How can a small protein cover a surface where charged and greasy side chains lie close together? Burying hydrocarbon is generally favorable, but stripping water from a charge is costly unless a partner takes its place. That was the problem posed by this site on PhnH, a phosphonate C-P lyase system protein from an unclassified Bartonella.

The target sequence was: MQNPNIQPSIQDELDNRHFEKLMKALANPGCDITCDNLSWATFCETLLDRETRFFFDEPTLRQKLQATGALPSSLPQAQYVFMSLENESDVEAIKHIAIGDLLYPEKGALLIAPAQFGVGTALKLSGPGIKGQKTIHIGGVHPEFWAMRNALISYPLGFDIFFFGQNSLIGLPRSTYVEVL

The starting design, a 67-residue minibinder, was: GRRRRRRRRRRRRQALNLEEVLLEIAEENGVEATEERLKILEALADGKITPKEAIEIYKKIIAKMKQ

Co-folded model of the target and the binder:
């Protein structure tokens, strides 16, 4: 007779639910996935540990990141990038994000950035996981970011994005083609 | 404990990296298998299967859907 499964902690259950939302967002690019109480810390708790390298520009996140044991690094070396994209200086900095190489395209970074949904720049999306074309609006992101993203990505090289609001999540993998309208 | 959480986080990161690989397999074969992909990736993140098993299972599902 097998022993009963050990029940996960409450925090483990919250992390699992968050992760399921991340997967759904990545599998359905551009779809607004409801995910309660999102913050920088939510992603750190779900994904980071001492095996990972990260970059961030938010001082209040420092203690949480240190508690994960993850290693701070420069933008070109970071696997996980926590960065606001509101300003032109943010767009200039993102030029240095890790995009991988042909031998290891998976070394491209995962960018996690706050955004507003349903307002701002109109974007037409297409590619894997999108039936035909899809139009969305993303605000809180400097308009020049989209041209910079297009210039940086040469599939399979590039980076993937999770945009988050307080209760909303949109995934934007490198395979998604983006046209500013 | 801490080792269990690190193993779960590692598996989650593996699943995120694998999602695009599985998506490309479906796209190359002209099928939509999103629910099947998500279930496989959840099983990977839960530690029920390995990345290699996830790819093998998905390829079998895709092959069946094309027939």

All structures and outcomes were computed rather than measured, with each effect judged from a model's assessment of the predicted interface. Each round began from the parent, the best design so far. Mutations were always in the binder, and three-letter names refer to the target unless marked otherwise.

The first round changed glutamate 20 to isoleucine in the binder's first helix. The glutamate had formed a salt bridge with Arg174 but sat near the like charge of Asp160. The mutation was predicted to improve binding and was kept. Isoleucine packed against Leu26, Asp160 and Pro173, so added burial and relief from repulsion probably outweighed the lost bridge.

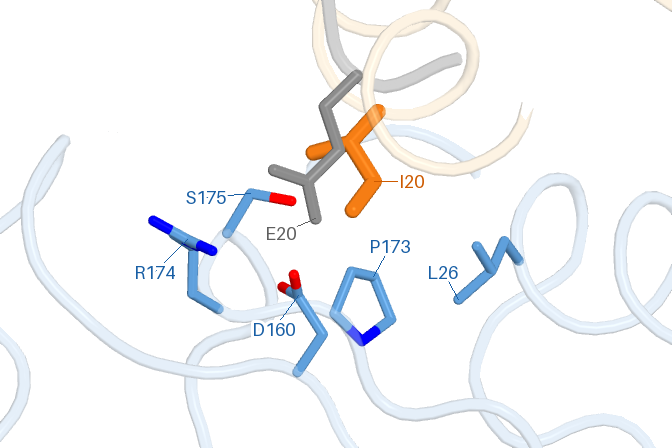
Glutamate 20 (gray) to isoleucine (orange), with target Leu26, Asp160, Pro173 and Arg174 in blue. Dashes in these pictures mark polar contacts in a single prediction; the text follows the consensus of the predictions, so the two can differ.

Next came arginine 8 to alanine, earlier in that helix, where the arginine only grazed Asp12 and Asn16. This design was expected to be a weaker binder and was dropped. Alanine made no lasting contact, suggesting that even a loosely placed positive charge helped near Asp12.

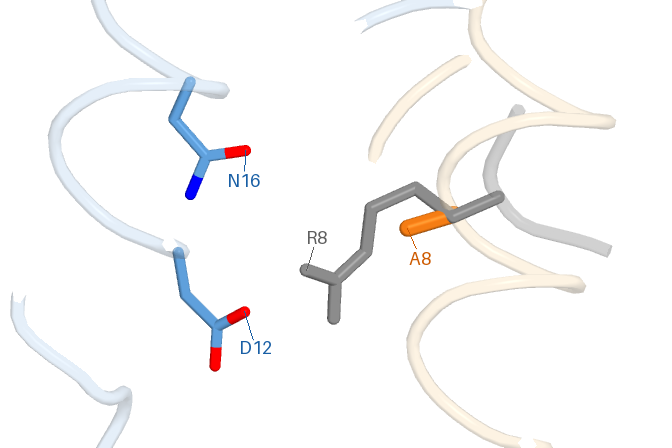
Arginine 8 to alanine, beside target Asp12 and Asn16.

Round three combined asparagine 17 to lysine, glutamate 27 to phenylalanine and, in the second helix, glutamate 42 to phenylalanine. The asparagine had brushed Glu106, position 27 had touched Pro128 and the Gly129 backbone, and position 42 had lain against Met23 and the similarly charged Glu20. Together they were predicted to improve binding, and all entered the parent. Lysine hydrogen-bonded to the Gly108 backbone, the ring at 27 covered Gly127 and Pro128, and the ring at 42 met Phe19, Glu20 and Met23. Aromatic packing and reduced repulsion may both have helped, though no mutation could be credited alone.

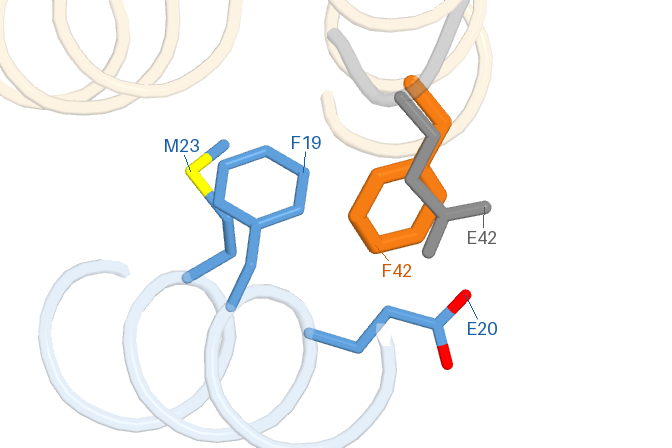
Glutamate 42 to phenylalanine, with target Phe19, Glu20 and Met23.

Arginine 12 to glutamine altered a first-helix side chain resting on Asn16 and Phe19. A weaker binder was expected, so the parent stayed. Glutamine still touched Phe19 and hydrogen-bonded to Asn16, which pointed to the missing charge, near Asp12 and Asp15, as the likely cost.

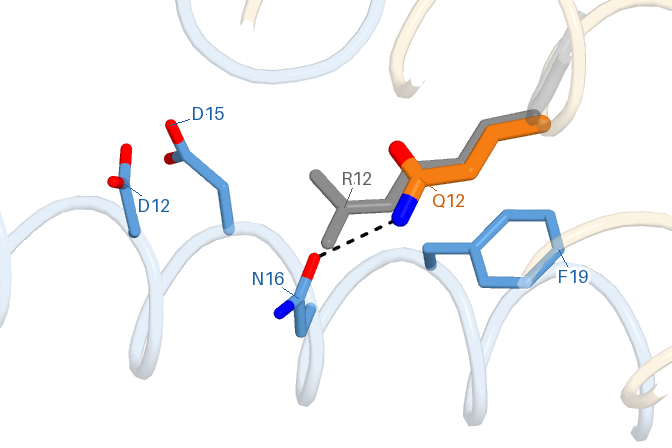
Arginine 12 to glutamine, among target Asp12, Asp15, Asn16 and Phe19.

Round five tried glutamate 24 to glutamine, where the first helix leaned on Tyr155. Predicted binding was essentially unchanged, and glutamate remained. The amide packed against the same tyrosine, so that contact apparently needed no charge.

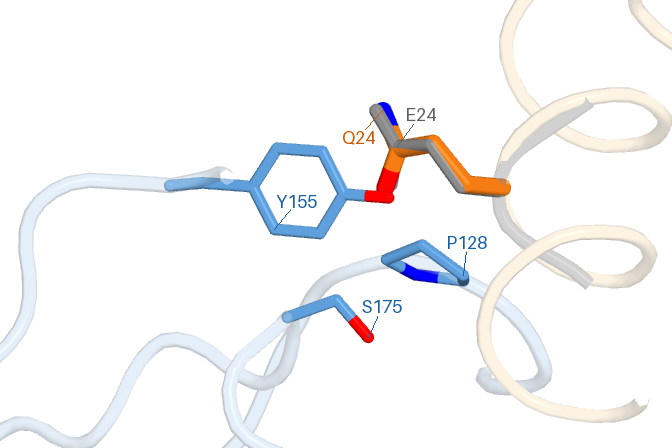
Glutamate 24 to glutamine, near target Pro128 and Tyr155.

In the second helix, leucine 38 to phenylalanine enlarged a residue touching Met23 and Ala27. This was predicted to impair binding severely and was discarded. The ring reached Ala27 but lost Met23, as did the binder's Ala15. Its bulk probably disturbed how both helices settled around the methionine.

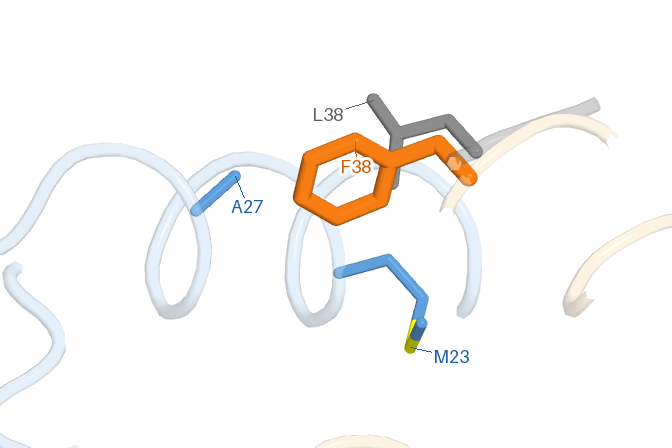
Leucine 38 to phenylalanine, against target Met23 and Ala27.

Round seven changed leucine 23 to asparagine, where the first helix met Pro29 and Pro128. The result was expected to be a stronger binder and became the parent. Asparagine held on to Pro128 and added a hydrogen bond to the Ala27 backbone, plausibly satisfying a polar group that leucine could not.

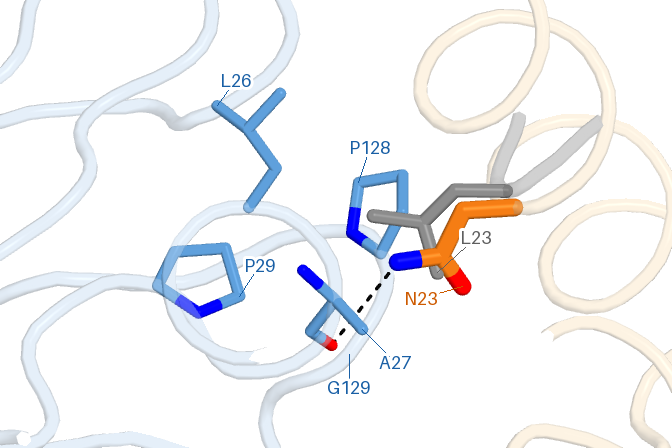
Leucine 23 to asparagine, with target Ala27, Pro29 and Pro128.

Isoleucine 20 to lysine then revisited the contact with Leu26, Asp160 and Pro173. A much weaker binder was expected, and isoleucine stayed. Lysine bridged to Asp160, but lost the other two contacts and approached the positive Arg174. With opposite target charges side by side, either charge at position 20 seemed to meet repulsion.

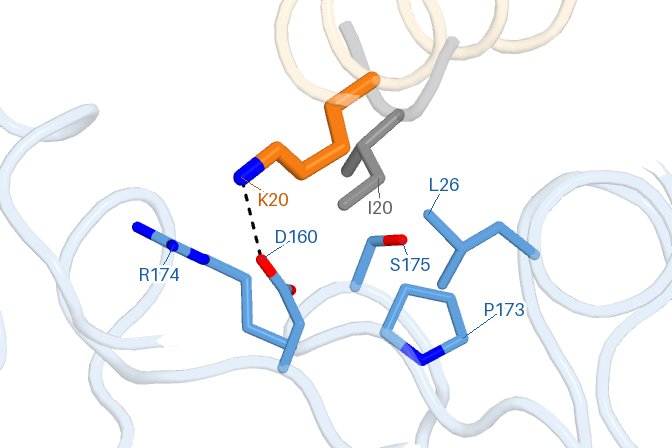
Isoleucine 20 to lysine, among target Leu26, Asp160, Pro173 and Arg174.

Round nine changed phenylalanine 27 to methionine, replacing the ring over Gly127 and Pro128. The mutation was predicted to impair binding greatly and was set aside. Methionine touched Pro128 and Tyr155 but left Gly127. A flat, rigid ring presumably fitted this loop better than a flexible chain.

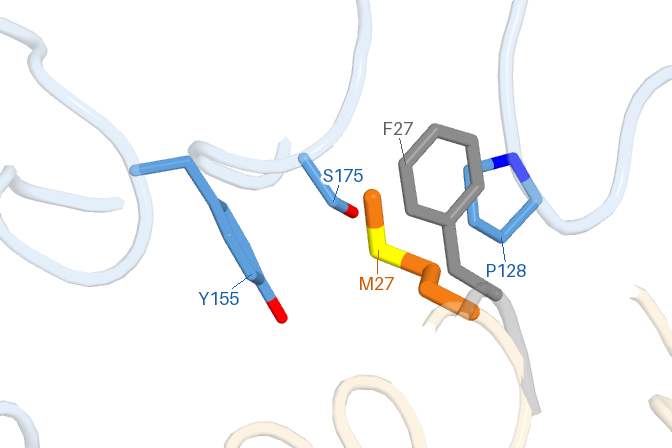
Phenylalanine 27 to methionine, with the old binder laid onto the new pose, near target Pro128 and Tyr155.

Next was arginine 12 to lysine. In this parent, the arginine paired with Asp12 besides touching Asn16 and Phe19. Predicted binding held about level, and arginine was retained. Lysine hydrogen-bonded to Asn16 and packed against Phe19 just as glutamine had, strengthening the inference that positive charge made the difference.

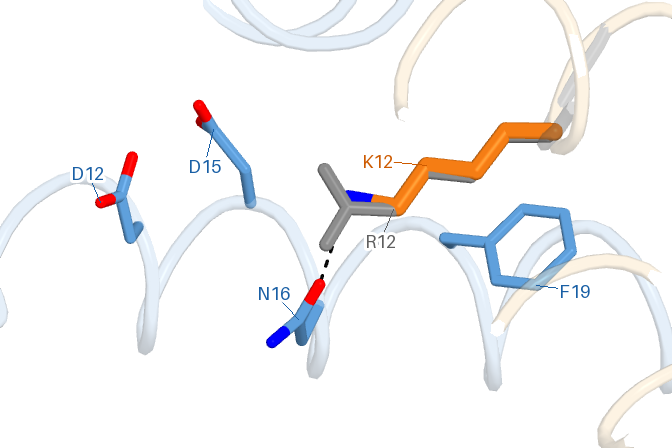
Arginine 12 to lysine, beside target Asp12, Asp15, Asn16 and Phe19.

Round eleven joined isoleucine 20 to valine, leucine 38 to methionine and leucine 41 to glutamate. The isoleucine had contacted Leu26, Asp160 and Pro173, while both leucines touched Met23, with position 38 also reaching Ala27. The combination was expected to be a far weaker binder and was dropped. Valine instead met Tyr155 and Arg174, methionine lay on Lys24 and Ala27, and glutamate stayed against Met23. Lost packing or a charge on a greasy surface could have been responsible, but the effects were not separated.

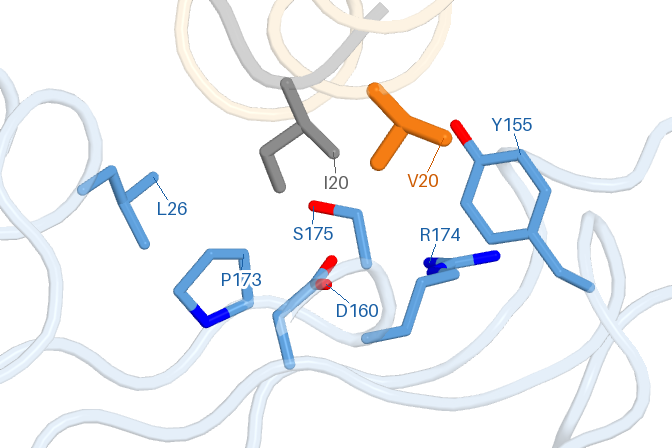
Isoleucine 20 to valine, with target Leu26, Tyr155, Asp160, Pro173 and Arg174.

Another combination comprised arginine 4 to leucine, valine 21 to glutamine and alanine 45 to histidine. On the first helix, the arginine had no stable partner and the valine skimmed Tyr155; on the second, the alanine sat on Phe19. These mutations were predicted to impair binding sharply, and none was kept. Leucine found Ile6, glutamine made no persistent contact, and histidine touched Phe19 while hydrogen-bonding to Asn16. Those contacts did not readily explain so large a loss.

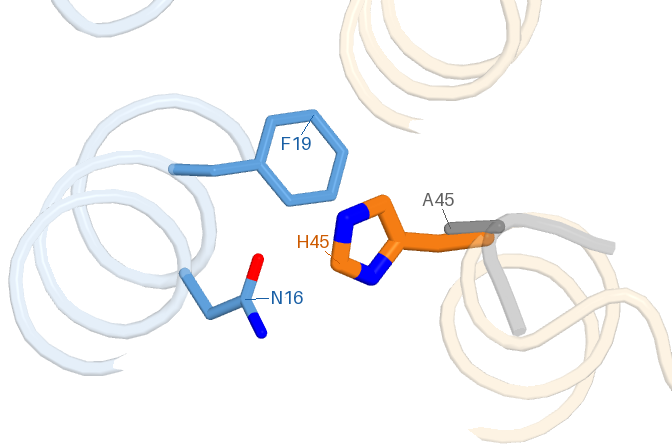
Alanine 45 to histidine, near target Asn16 and Phe19.

Round thirteen brought arginine 13 to lysine, glutamate 24 to arginine and alanine 45 to phenylalanine. From the first helix, the binder's Arg13 had bridged Asp49 and Glu51, hydrogen-bonded to the Leu47 backbone and packed against Leu47, Thr52 and Tyr80. The glutamate had touched Pro128 and Tyr155, and the alanine Phe19. The design was expected to be a weaker binder, leaving the parent in place. Lysine preserved both bridges but lost Leu47, Thr52 and Tyr80. The new arginine reached Leu102, Tyr155 and Pro156, and phenylalanine met Asn16 and Phe19. The whole binder also shifted, further obscuring the cause.

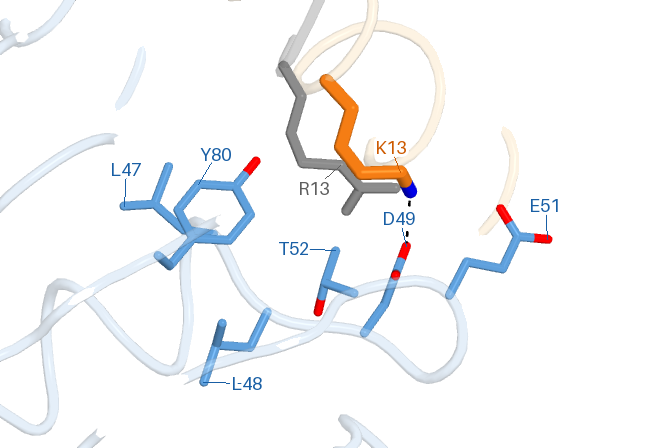
Arginine 13 to lysine, among target Leu47, Asp49, Glu51, Thr52 and Tyr80.

Arginine 13 to methionine changed that same network of bridges and packing with a single mutation. It was predicted to impair binding, so arginine stayed. Only the Tyr80 contact survived, suggesting that a long side chain could not serve this acidic loop without charge and hydrogen-bond donors.

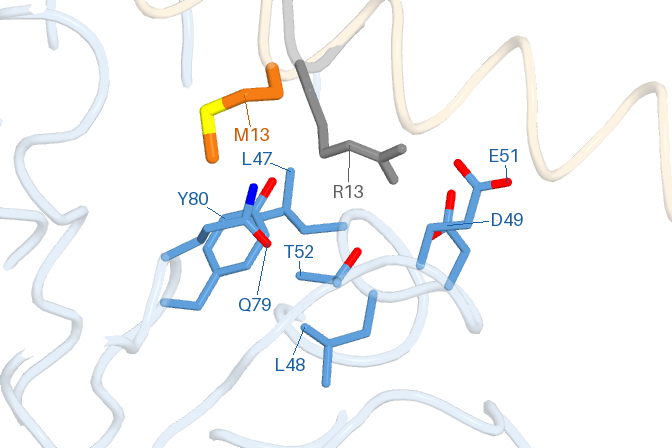
Arginine 13 to methionine, with target Asp49, Glu51 and Tyr80.

Round fifteen made three first-helix mutations: arginine 5 to proline, arginine 8 to leucine and glutamate 19 to proline. Position 5 had lacked a regular partner, position 8 had paired with Asp12, and the glutamate had lain along Met23, Leu26 and Ala27, hydrogen-bonding to the Ala27 backbone. A much weaker binder was expected, and the set was discarded. Neither position 5 nor 8 held the target, while proline at 19 kept the packing without the hydrogen bond. Lacking a backbone amide hydrogen, the prolines may also have destabilized the helix.

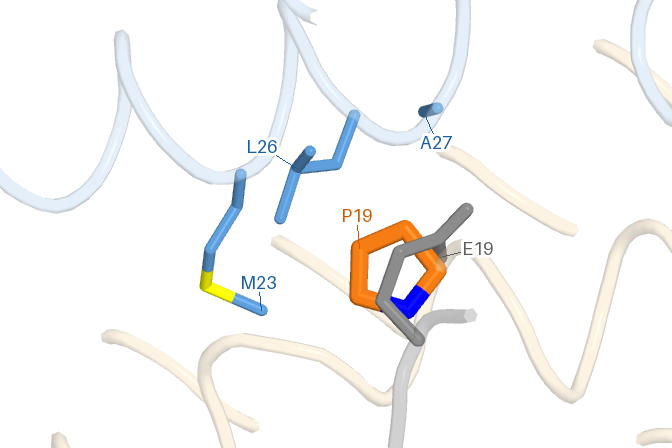
Glutamate 19 to proline, against target Met23, Leu26 and Ala27.

Alanine 15 to phenylalanine replaced a first-helix methyl group resting on Phe19 and Met23. This was predicted to impair binding drastically, and alanine remained. The binder could not be placed reliably, so no new contacts could be read. Most likely, the ring had no room.

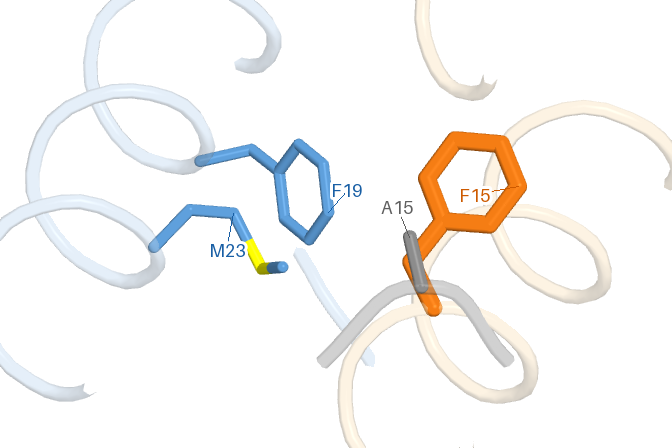
Alanine 15 to phenylalanine, beside target Phe19 and Met23.

Lysine 17 to arginine exchanged a residue that hydrogen-bonded to the Gly108 backbone and paired with Asp160, close to Arg174. No appreciable change in binding was predicted, and lysine stayed. Arginine reproduced those interactions, so either positive side chain seemed adequate.

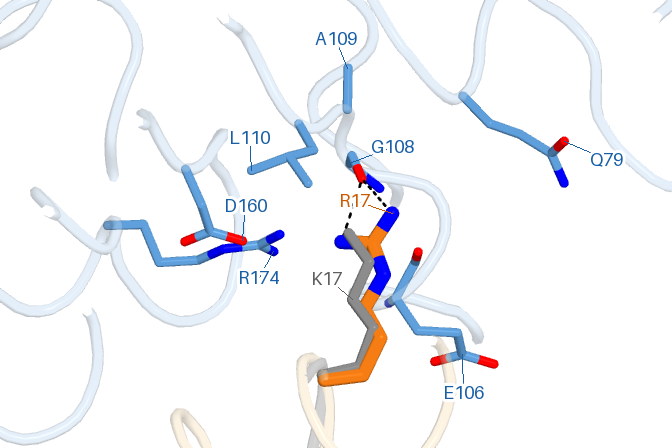
Lysine 17 to arginine, with target Gly108, Asp160 and Arg174.

The best design was therefore the parent from round seven. It carried asparagine 17 to lysine, glutamate 20 to isoleucine, leucine 23 to asparagine, glutamate 27 to phenylalanine and glutamate 42 to phenylalanine. Its interface was modelled with confidence, and it was expected to be a far stronger binder than the starting design.

Its sequence was: GRRRRRRRRRRRRQALKLEIVLNEIAFENGVEATEERLKILFALADGKITPKEAIEIYKKIIAKMKQ

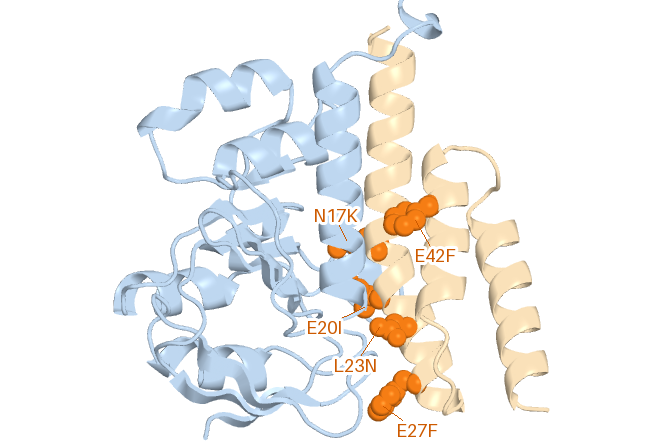
The whole final complex, with the target in pale blue, the binder in pale orange and side chains that differ from the start as orange spheres.

So what did this target want? The predictions favored positive charge early in the binder's first helix, with arginine at 8 and arginine or lysine at 12 near Asp12, and arginine at 13 facing Asp49 and Glu51. Farther along, they favored isoleucine at 20 against Leu26 and Pro173, asparagine at 23 for the Ala27 backbone, and an aromatic ring at 27 over Gly127 and Pro128. Either lysine or arginine suited position 17, and position 24 did not need its charge.

Around Phe19 and Met23, they favored closely fitted nonpolar side chains, particularly a small alanine at 15 and leucine at 38. The binder's Leu41, Phe42 and Ala45 completed that patch, although those positions were only varied in combinations. The things to avoid were bulky rings at 15 or 38, either charge at 20, neutral replacements at 8, 12 or 13 and, more tentatively, proline within the first helix.